Interviewer: This site on an acyl carrier protein from Actinomycetes mixes nonpolar side chains with charged ones, mostly acidic. How does a minibinder cover such a surface when burying charge is costly?

The target: MSGPLVAPGREDVIALLAQQGECAPEDVGERIDSLQLAWLVHAVEERYGVRLDLDDDALEAMDSVAGAVDVLERALAAVPPGGSGS

The starting binder, 65 residues long: SSDEEREFYELLEEFKEELSEYVDKEEVERIYRRALRMFEGLGLRDVEKFRDFLRKILRIILRFR

Here is the predicted structure of the unmutated complex.
Amino acid sequence: MSGPLVAPGREDVIALLAQQGECAPEDVGERIDSLQLAWLVHAVEERYGVRLDLDDDALEAMDSVAGAVDVLERALAAVPPGGSGS
Amino acid sequence: SSDEEREFYELLEEFKEELSEYVDKEEVERIYRRALRMFEGLGLRDVEKFRDFLRKILRIILRFR
Repeated sequence: MSGPLVAPGREDVIALLAQQGECAPEDVGERIDSLQLAWLVHAVEERYGVRLDLDDDALEAMDSVAGAVDVLERALAAVPPGGSGS
Repeated sequence: SSDEEREFYELLEEFKEELSEYVDKEEVERIYRRALRMFEGLGLRDVEKFRDFLRKILRIILRFR
């Protein structure tokens, strides 16, 4: 049963950051630096086959795990199914 | 093809030079190796997409420096 894409949750974001930092998920801090942010945006775009059009306010809000989850959920909800746009 | 591979490495060198103006050499190497691993995992399918990826990394890093 293939359903609609589910936005990455907090655990998904933490797992991506833990993998990049080579640390346990429990050691992942709430802050996201610029390298982690670039990695996170790219990883989500690849996972969902989409291009996220994030403005400066969105990128600034993604400086925390909670902010990243919220921004990504909104951005993915705005993308039509089937990956329109380039 | 070896021409596409050469263009790819030229892109990486330009990326490393631009990045080195803002972060130290250890961070440049770390970012470079991560970008390379990701591109190898995707295959050499689309140099234009790789260029867009590298530009996104630079834009985000430079914005928050």

Designer: Shape and charge both have to be considered. Every structure and outcome here comes from computation, with no laboratory measurement behind it. I mark target residues as such; all others are the binder's.

Interviewer: What does R34L/K56R/I61L/F64W do?

Designer: The starting design has no reliable placement on the target, so the old residues have no contacts to describe. The new design ranks worse. Its placement is also uncertain, leaving the result unexplained, and the start remains the running best.

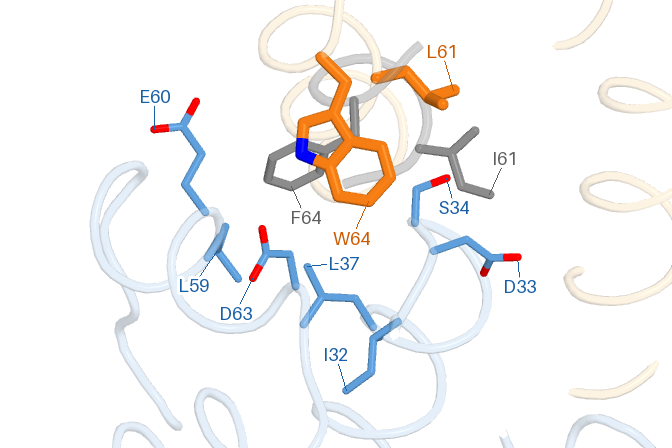
F64W and I61L near target S34, L37, L59 and E60, with old side chains gray, new ones orange and target residues blue. Here and below, any dashes link polar atoms that lie close in one sampled model; a bond that most other predictions lack is treated as absent in the text.

Interviewer: And A35I/R63L, in helices 2 and 3?

Designer: Again, the old contacts are unknown. This design ranks far better and becomes the running best. A defined pose appears, with I35 grazing target L35 and L63 resting against target D56, L59 and E60. Added nonpolar surface probably helps seat both helices, though neither replacement can be credited alone.

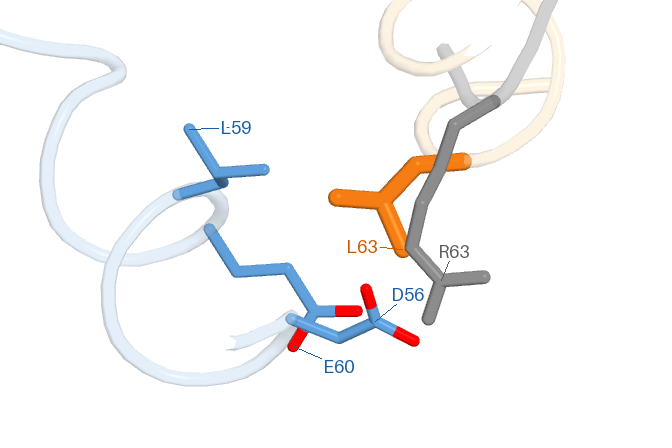
R63L beside target D56, L59 and E60.

Interviewer: How about R34M/F64L?

Designer: R34 forms a salt bridge with target D33 and touches target L35, while F64 covers target L37, L59, E60 and D63. The design is predicted to bind worse and is dropped. M34 meets target Q20 and L35, L64 meets target S34 and E60, and M38 and K49 lose contacts. The missing bridge to target D33 is one plausible cost.

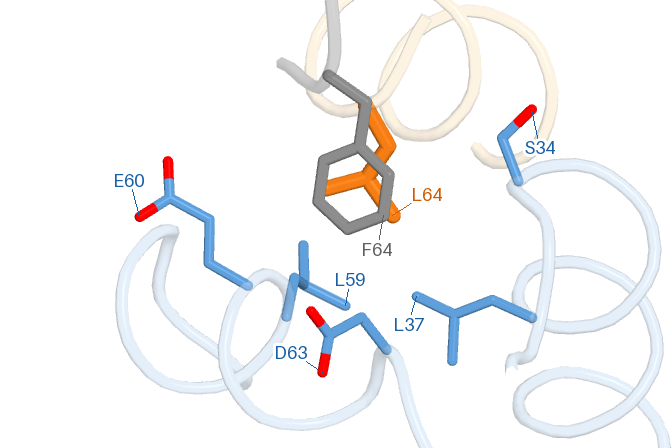
F64L with target S34, L37, L59, E60 and D63.

Interviewer: What happens with G41R/I57V?

Designer: G41, in helix 2, has no lasting contact, and I57, in helix 3, lies against target L35 and A38. The pair ranks better and is carried forward. R41 forms a salt bridge with target E22 and hydrogen-bonds to the backbone of target Q19. V57 keeps the same partners, and I35 takes over from I31 against target L35. Arginine's reach and charge seem the likelier cause, but its effect is not isolated.

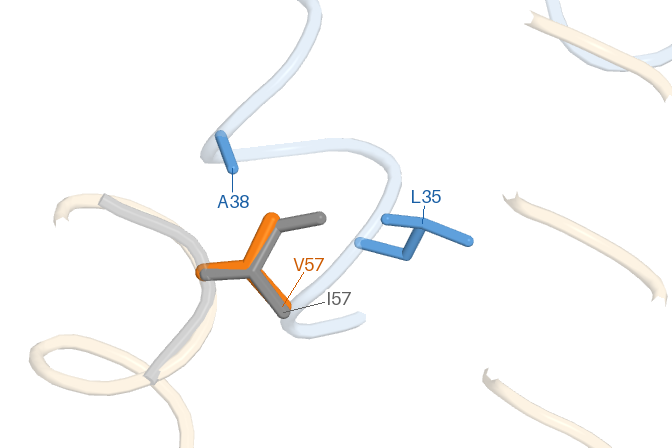
I57V next to target L35 and A38.

Interviewer: Where does L42G/F64W land?

Designer: L42 touches target Q19 and W39, and F64 touches target L37, L59 and E60. The ranking is about the same, so the running best stands. G42 loses contact, L44 picks up target W39, and W64 spreads over target I32, D33, S34, L37 and D63. Gains and losses may cancel.

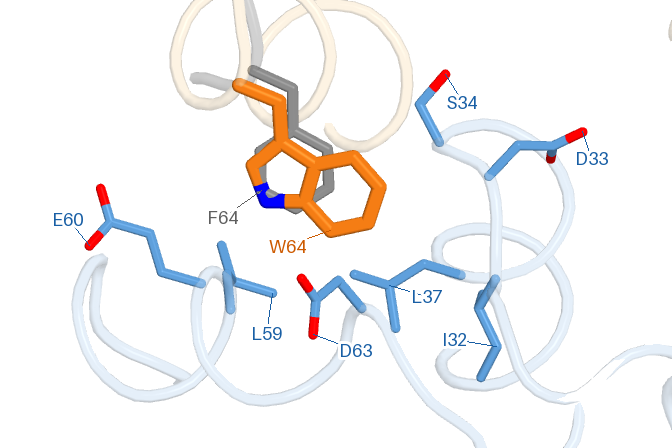
F64W among target I32, D33, S34, L37 and D63.

Interviewer: What about R37Y/M38L/F53Y?

Designer: R37 brushes target E22, M38 lies on target Q20, L35 and W39, and F53 nestles among target L35, A38, W39 and H42. This design ranks worse and is set aside. Y37 hydrogen-bonds to target E22, but L38 and Y53 both lose target L35, which I31 regains. The nonpolar center probably fits less well with a branched leucine and an added hydroxyl.

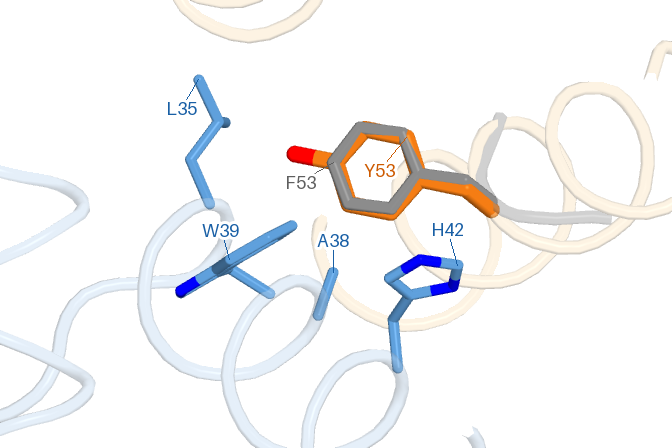
F53Y with target L35, A38, W39 and H42.

Interviewer: How does E10R/F50V/I60N/I61V fare?

Designer: E10 and F50 have no consistent target partner. I60 contacts target S34, L37, A38 and L59, and I61 just reaches target S34. The design is predicted to bind better and becomes the running best. The backbones of N60 and V61 hydrogen-bond to target S34, and N60 also bonds to that serine's backbone. F64 gains target S34, while M38 and V57 lose target L35. Helix 3 may sit more snugly, or the added positive charge may suit an acidic target.

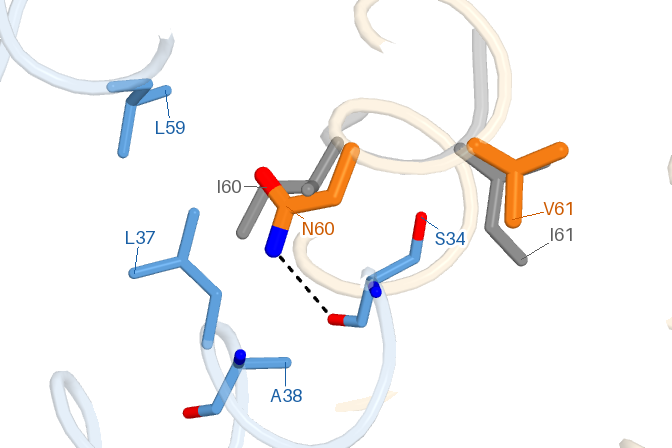
I60N and I61V near target S34, L37, A38 and L59.

Interviewer: And R41Y/V61F?

Designer: R41 pairs with target E22 and hydrogen-bonds to the backbones of target Q19 and Q20. V61 has its backbone bond to target S34. The result ranks far worse and is discarded. Y41 merely leans on target Q19, and F61 on target S34. Bulky rings seem to disrupt polar anchoring on both helices, and either could dominate the loss.

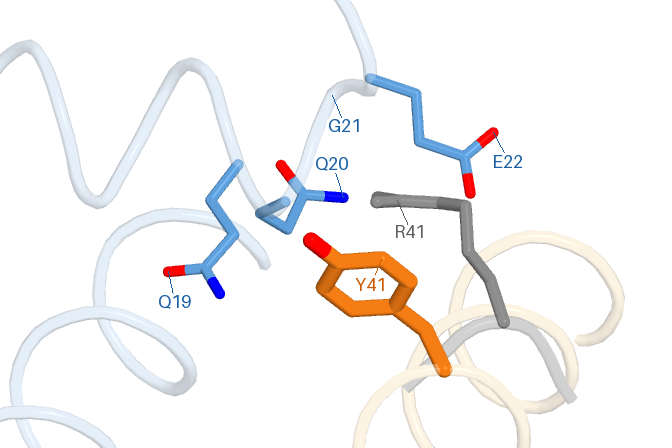
R41Y beside target Q19, Q20, G21 and E22.

Interviewer: What comes of K56W/L63K?

Designer: K56 stretches over target A38 and V41 to pair with target E45, close to the like charge of target R51. L63 sits on target D56, L59 and E60. Predicted binding is far worse, and neither replacement stays. No dependable pose remains. Plausibly, tryptophan cannot stand in for a flexible charged chain, and lysine is a poor neighbor for target L59.

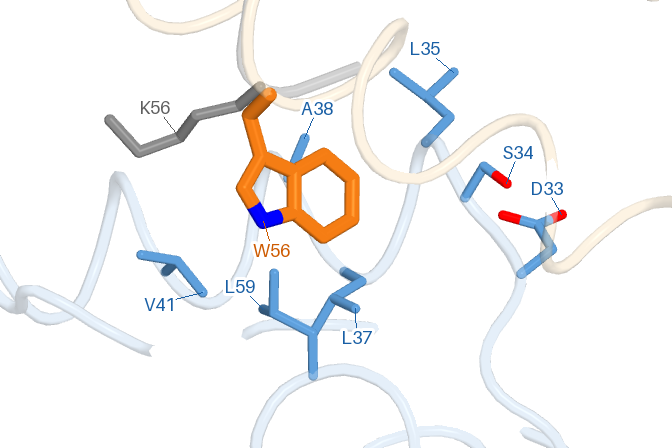
K56W laid onto the earlier design's pose, with target L35, L37, A38 and V41.

Interviewer: How about D3E/R30E/F39L/N60I?

Designer: Of these, only N60 holds steady contacts, bonding to target S34 and touching target L37. The design ranks worse, leaving the running best in place. I60 exchanges the hydrogen bonds for added contact with target A38 and L59, while F53 loses target L35 and R59 loses target L59. That exchange might matter, but so might indirect effects of the other replacements.

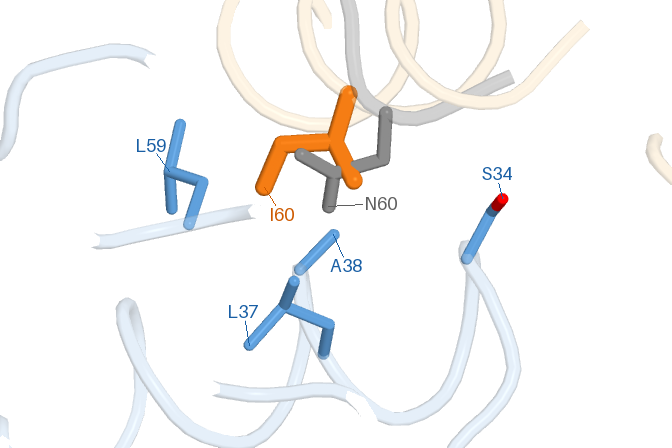
N60I with target S34, L37, A38 and L59.

Interviewer: What does R41W/D52Q/F53Y/R59A give?

Designer: R41 engages target Q19, Q20 and E22, and F53 occupies the patch around target W39. D52 pairs with target R51, though near the acidic target E45. R59 bridges to target D56, bonds to the backbone of target L54 and touches target L59. This one ranks far worse and is dropped. It cannot be placed reliably, probably because so much charge pairing disappears at once.

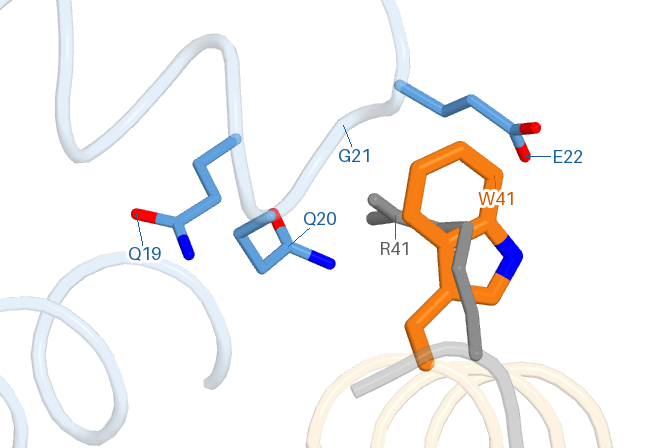
R41W laid onto the earlier design's pose, with target Q19, Q20, G21 and E22.

Interviewer: And K16R/N60I/R65N?

Designer: K16 and R65 lack stable target contacts, and N60 meets target S34 and L37. The design ranks about level and is not adopted. I60 again lies against target S34, L37, A38 and L59 without the hydrogen bonds. Asparagine thus looks dispensable, and the earlier loss with N60I may owe more to its companions.

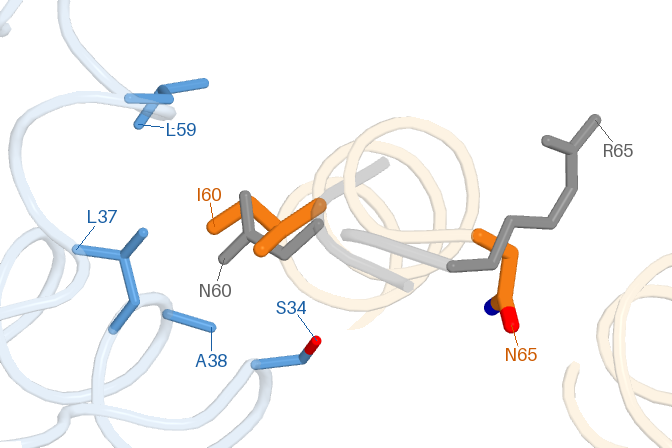
N60I and R65N, with target S34, L37, A38 and L59.

Interviewer: What happens with L42G/R45E?

Designer: L42 rests on target Q19 and W39, while R45, in the loop, has no regular partner. The pair is predicted to bind worse and is left behind. Neither new residue holds a contact, although M38 and V57 regain target L35. Losing leucine may hurt without W64 to compensate, or the acidic target may disfavor the added negative charge.

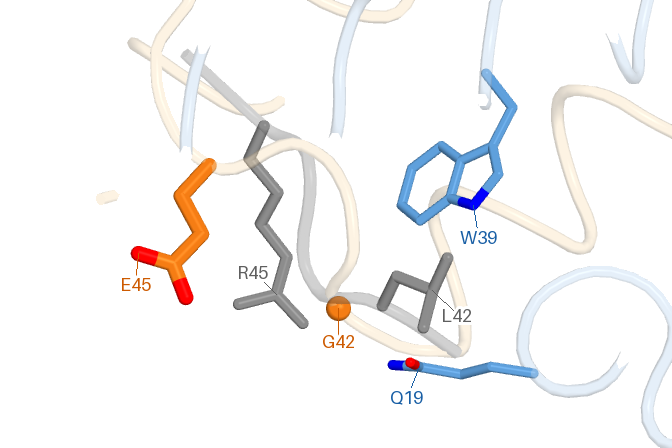
L42G and R45E, with target Q19 and W39.

Interviewer: Where does I35V/R59E land?

Designer: I35 touches target L35, and R59 engages target L54, D56 and L59. It ranks far worse, so the running best holds. The binder adopts another pose, where neither V35 nor E59 keeps a contact. Repulsion between E59 and target D56 in the former pose is a likely cause, and the shorter valine may contribute.

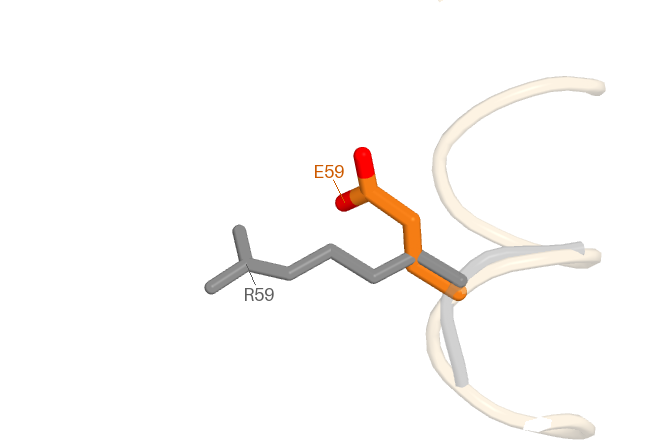
R59E with the old binder laid onto the new pose and no target residue close enough to draw.

Interviewer: How does L44I/K49V/F64L fare?

Designer: L44, in the loop, touches target H42. In helix 3, K49 pairs with target E46 and F64 covers target D33, S34, L37 and L59. The design ranks better and is the new running best. Yet I44 only skims target W39, V49 skims target H42, and L64 rests on target E60. These lighter contacts do not explain the gain. The result does suggest that R34M was the bigger problem in R34M/F64L.

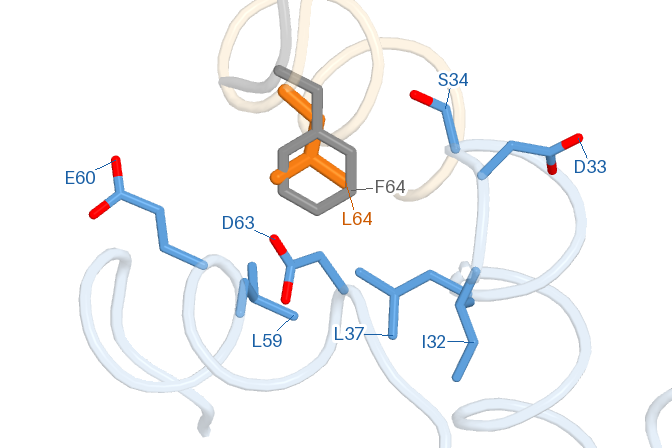
F64L with target D33, S34, L37, L59 and E60.

Interviewer: What about R37Y/R59N/L63E?

Designer: R37 now forms a salt bridge with target E22. R59 holds target L54, D56 and L59, and L63 meets target D56, L59 and E60. Predicted binding is worse, and the replacements are dropped. In an altered pose, Y37 grazes target L54, E63 grazes target Q19, and N59 has no lasting partner. Removing arginines and bringing glutamate toward acidic residues probably undermines the former arrangement.

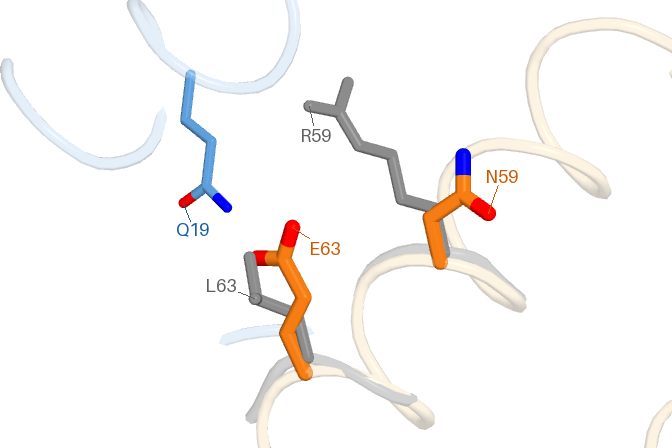
R59N and L63E with target Q19, the old binder laid onto the new pose.

Interviewer: And R33Y/R65N?

Designer: Neither R33, in helix 2, nor the terminal R65 engages the target consistently. The ranking is essentially unchanged, and the running best stays. The new residues find no partners either, which may be why they are tolerated.

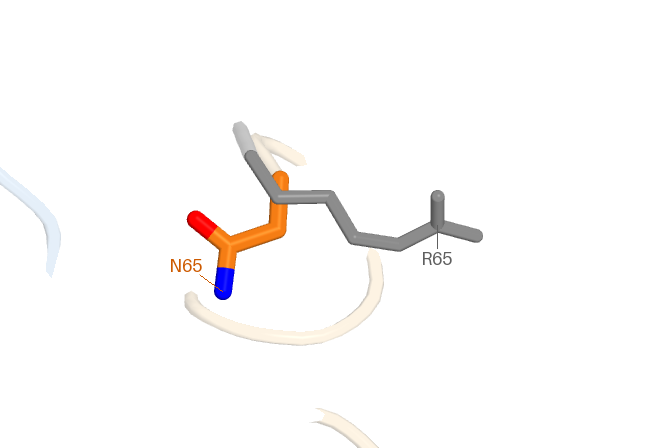
R65N, with no target residue near enough to draw.

Interviewer: What does R41W/V49K/F53Y do?

Designer: R41 holds target Q19, Q20 and E22, V49 brushes target H42, and F53 sits among target L35, A38, W39 and H42. The design ranks far worse and is not kept. W41 hydrogen-bonds to target E22, but the backbone bonds at that position vanish, as do the salt bridges from R41 and R37. Y53 bonds to the backbone of target L35 and leaves target H42. K49 restores the bridge to target E46, which apparently cannot offset the lost charge pairing or the altered ring fit.

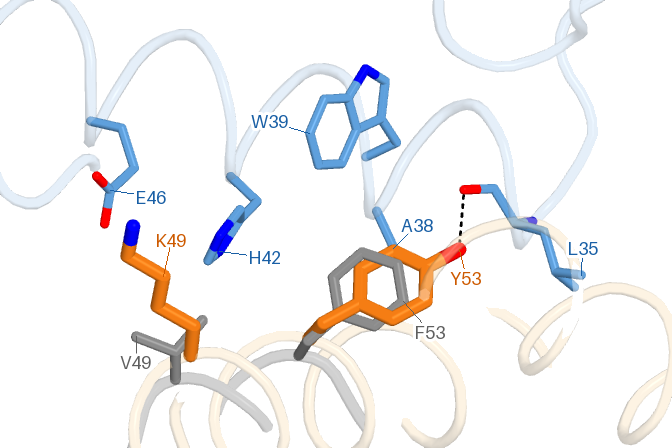
F53Y and V49K with target L35, A38, W39, H42 and E46.

Interviewer: Which design is best overall?

Designer: The one carrying E10R/A35I/G41R/L44I/K49V/F50V/I57V/I60N/I61V/R63L/F64L. It ranks far better than the start and has a confidently predicted interface.

Its sequence: SSDEEREFYRLLEEFKEELSEYVDKEEVERIYRRILRMFERLGIRDVEVVRDFLRKVLRNVLLLR

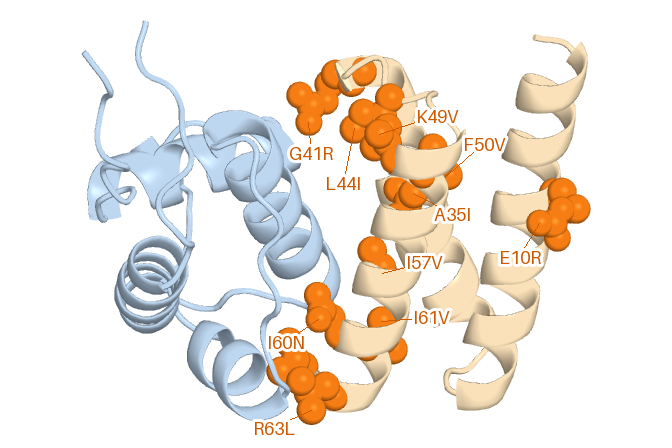
The whole final complex, with the target pale blue, the binder pale orange and side chains that differ from the start as orange spheres.

Interviewer: So what does this target want from a binder?

Designer: The predictions favor a nonpolar center bordered by matched charges, although the replacements come in groups, so individual roles are inferred. In the center, I35, M38, L42, F53 and V57 cover target L35, A38 and W39. Around them, long basic side chains reach acids: R34 to target D33, R37 and R41 to target E22, K56 to target E45, and R59 to target D56. D52 answers target R51.

At the end of helix 3, they favor leucine at 63 against target L59, with the backbone at 60 and 61 close to target S34. Position 60 appears to accept asparagine or isoleucine, 61 is suited by a small valine, and 64 needs no aromatic ring.

The predictions argue against aromatics at 41 or 56, tyrosine at 53, a charge at 63, and giving up the arginine at 59. Every design that introduces one of these ranks worse or far worse.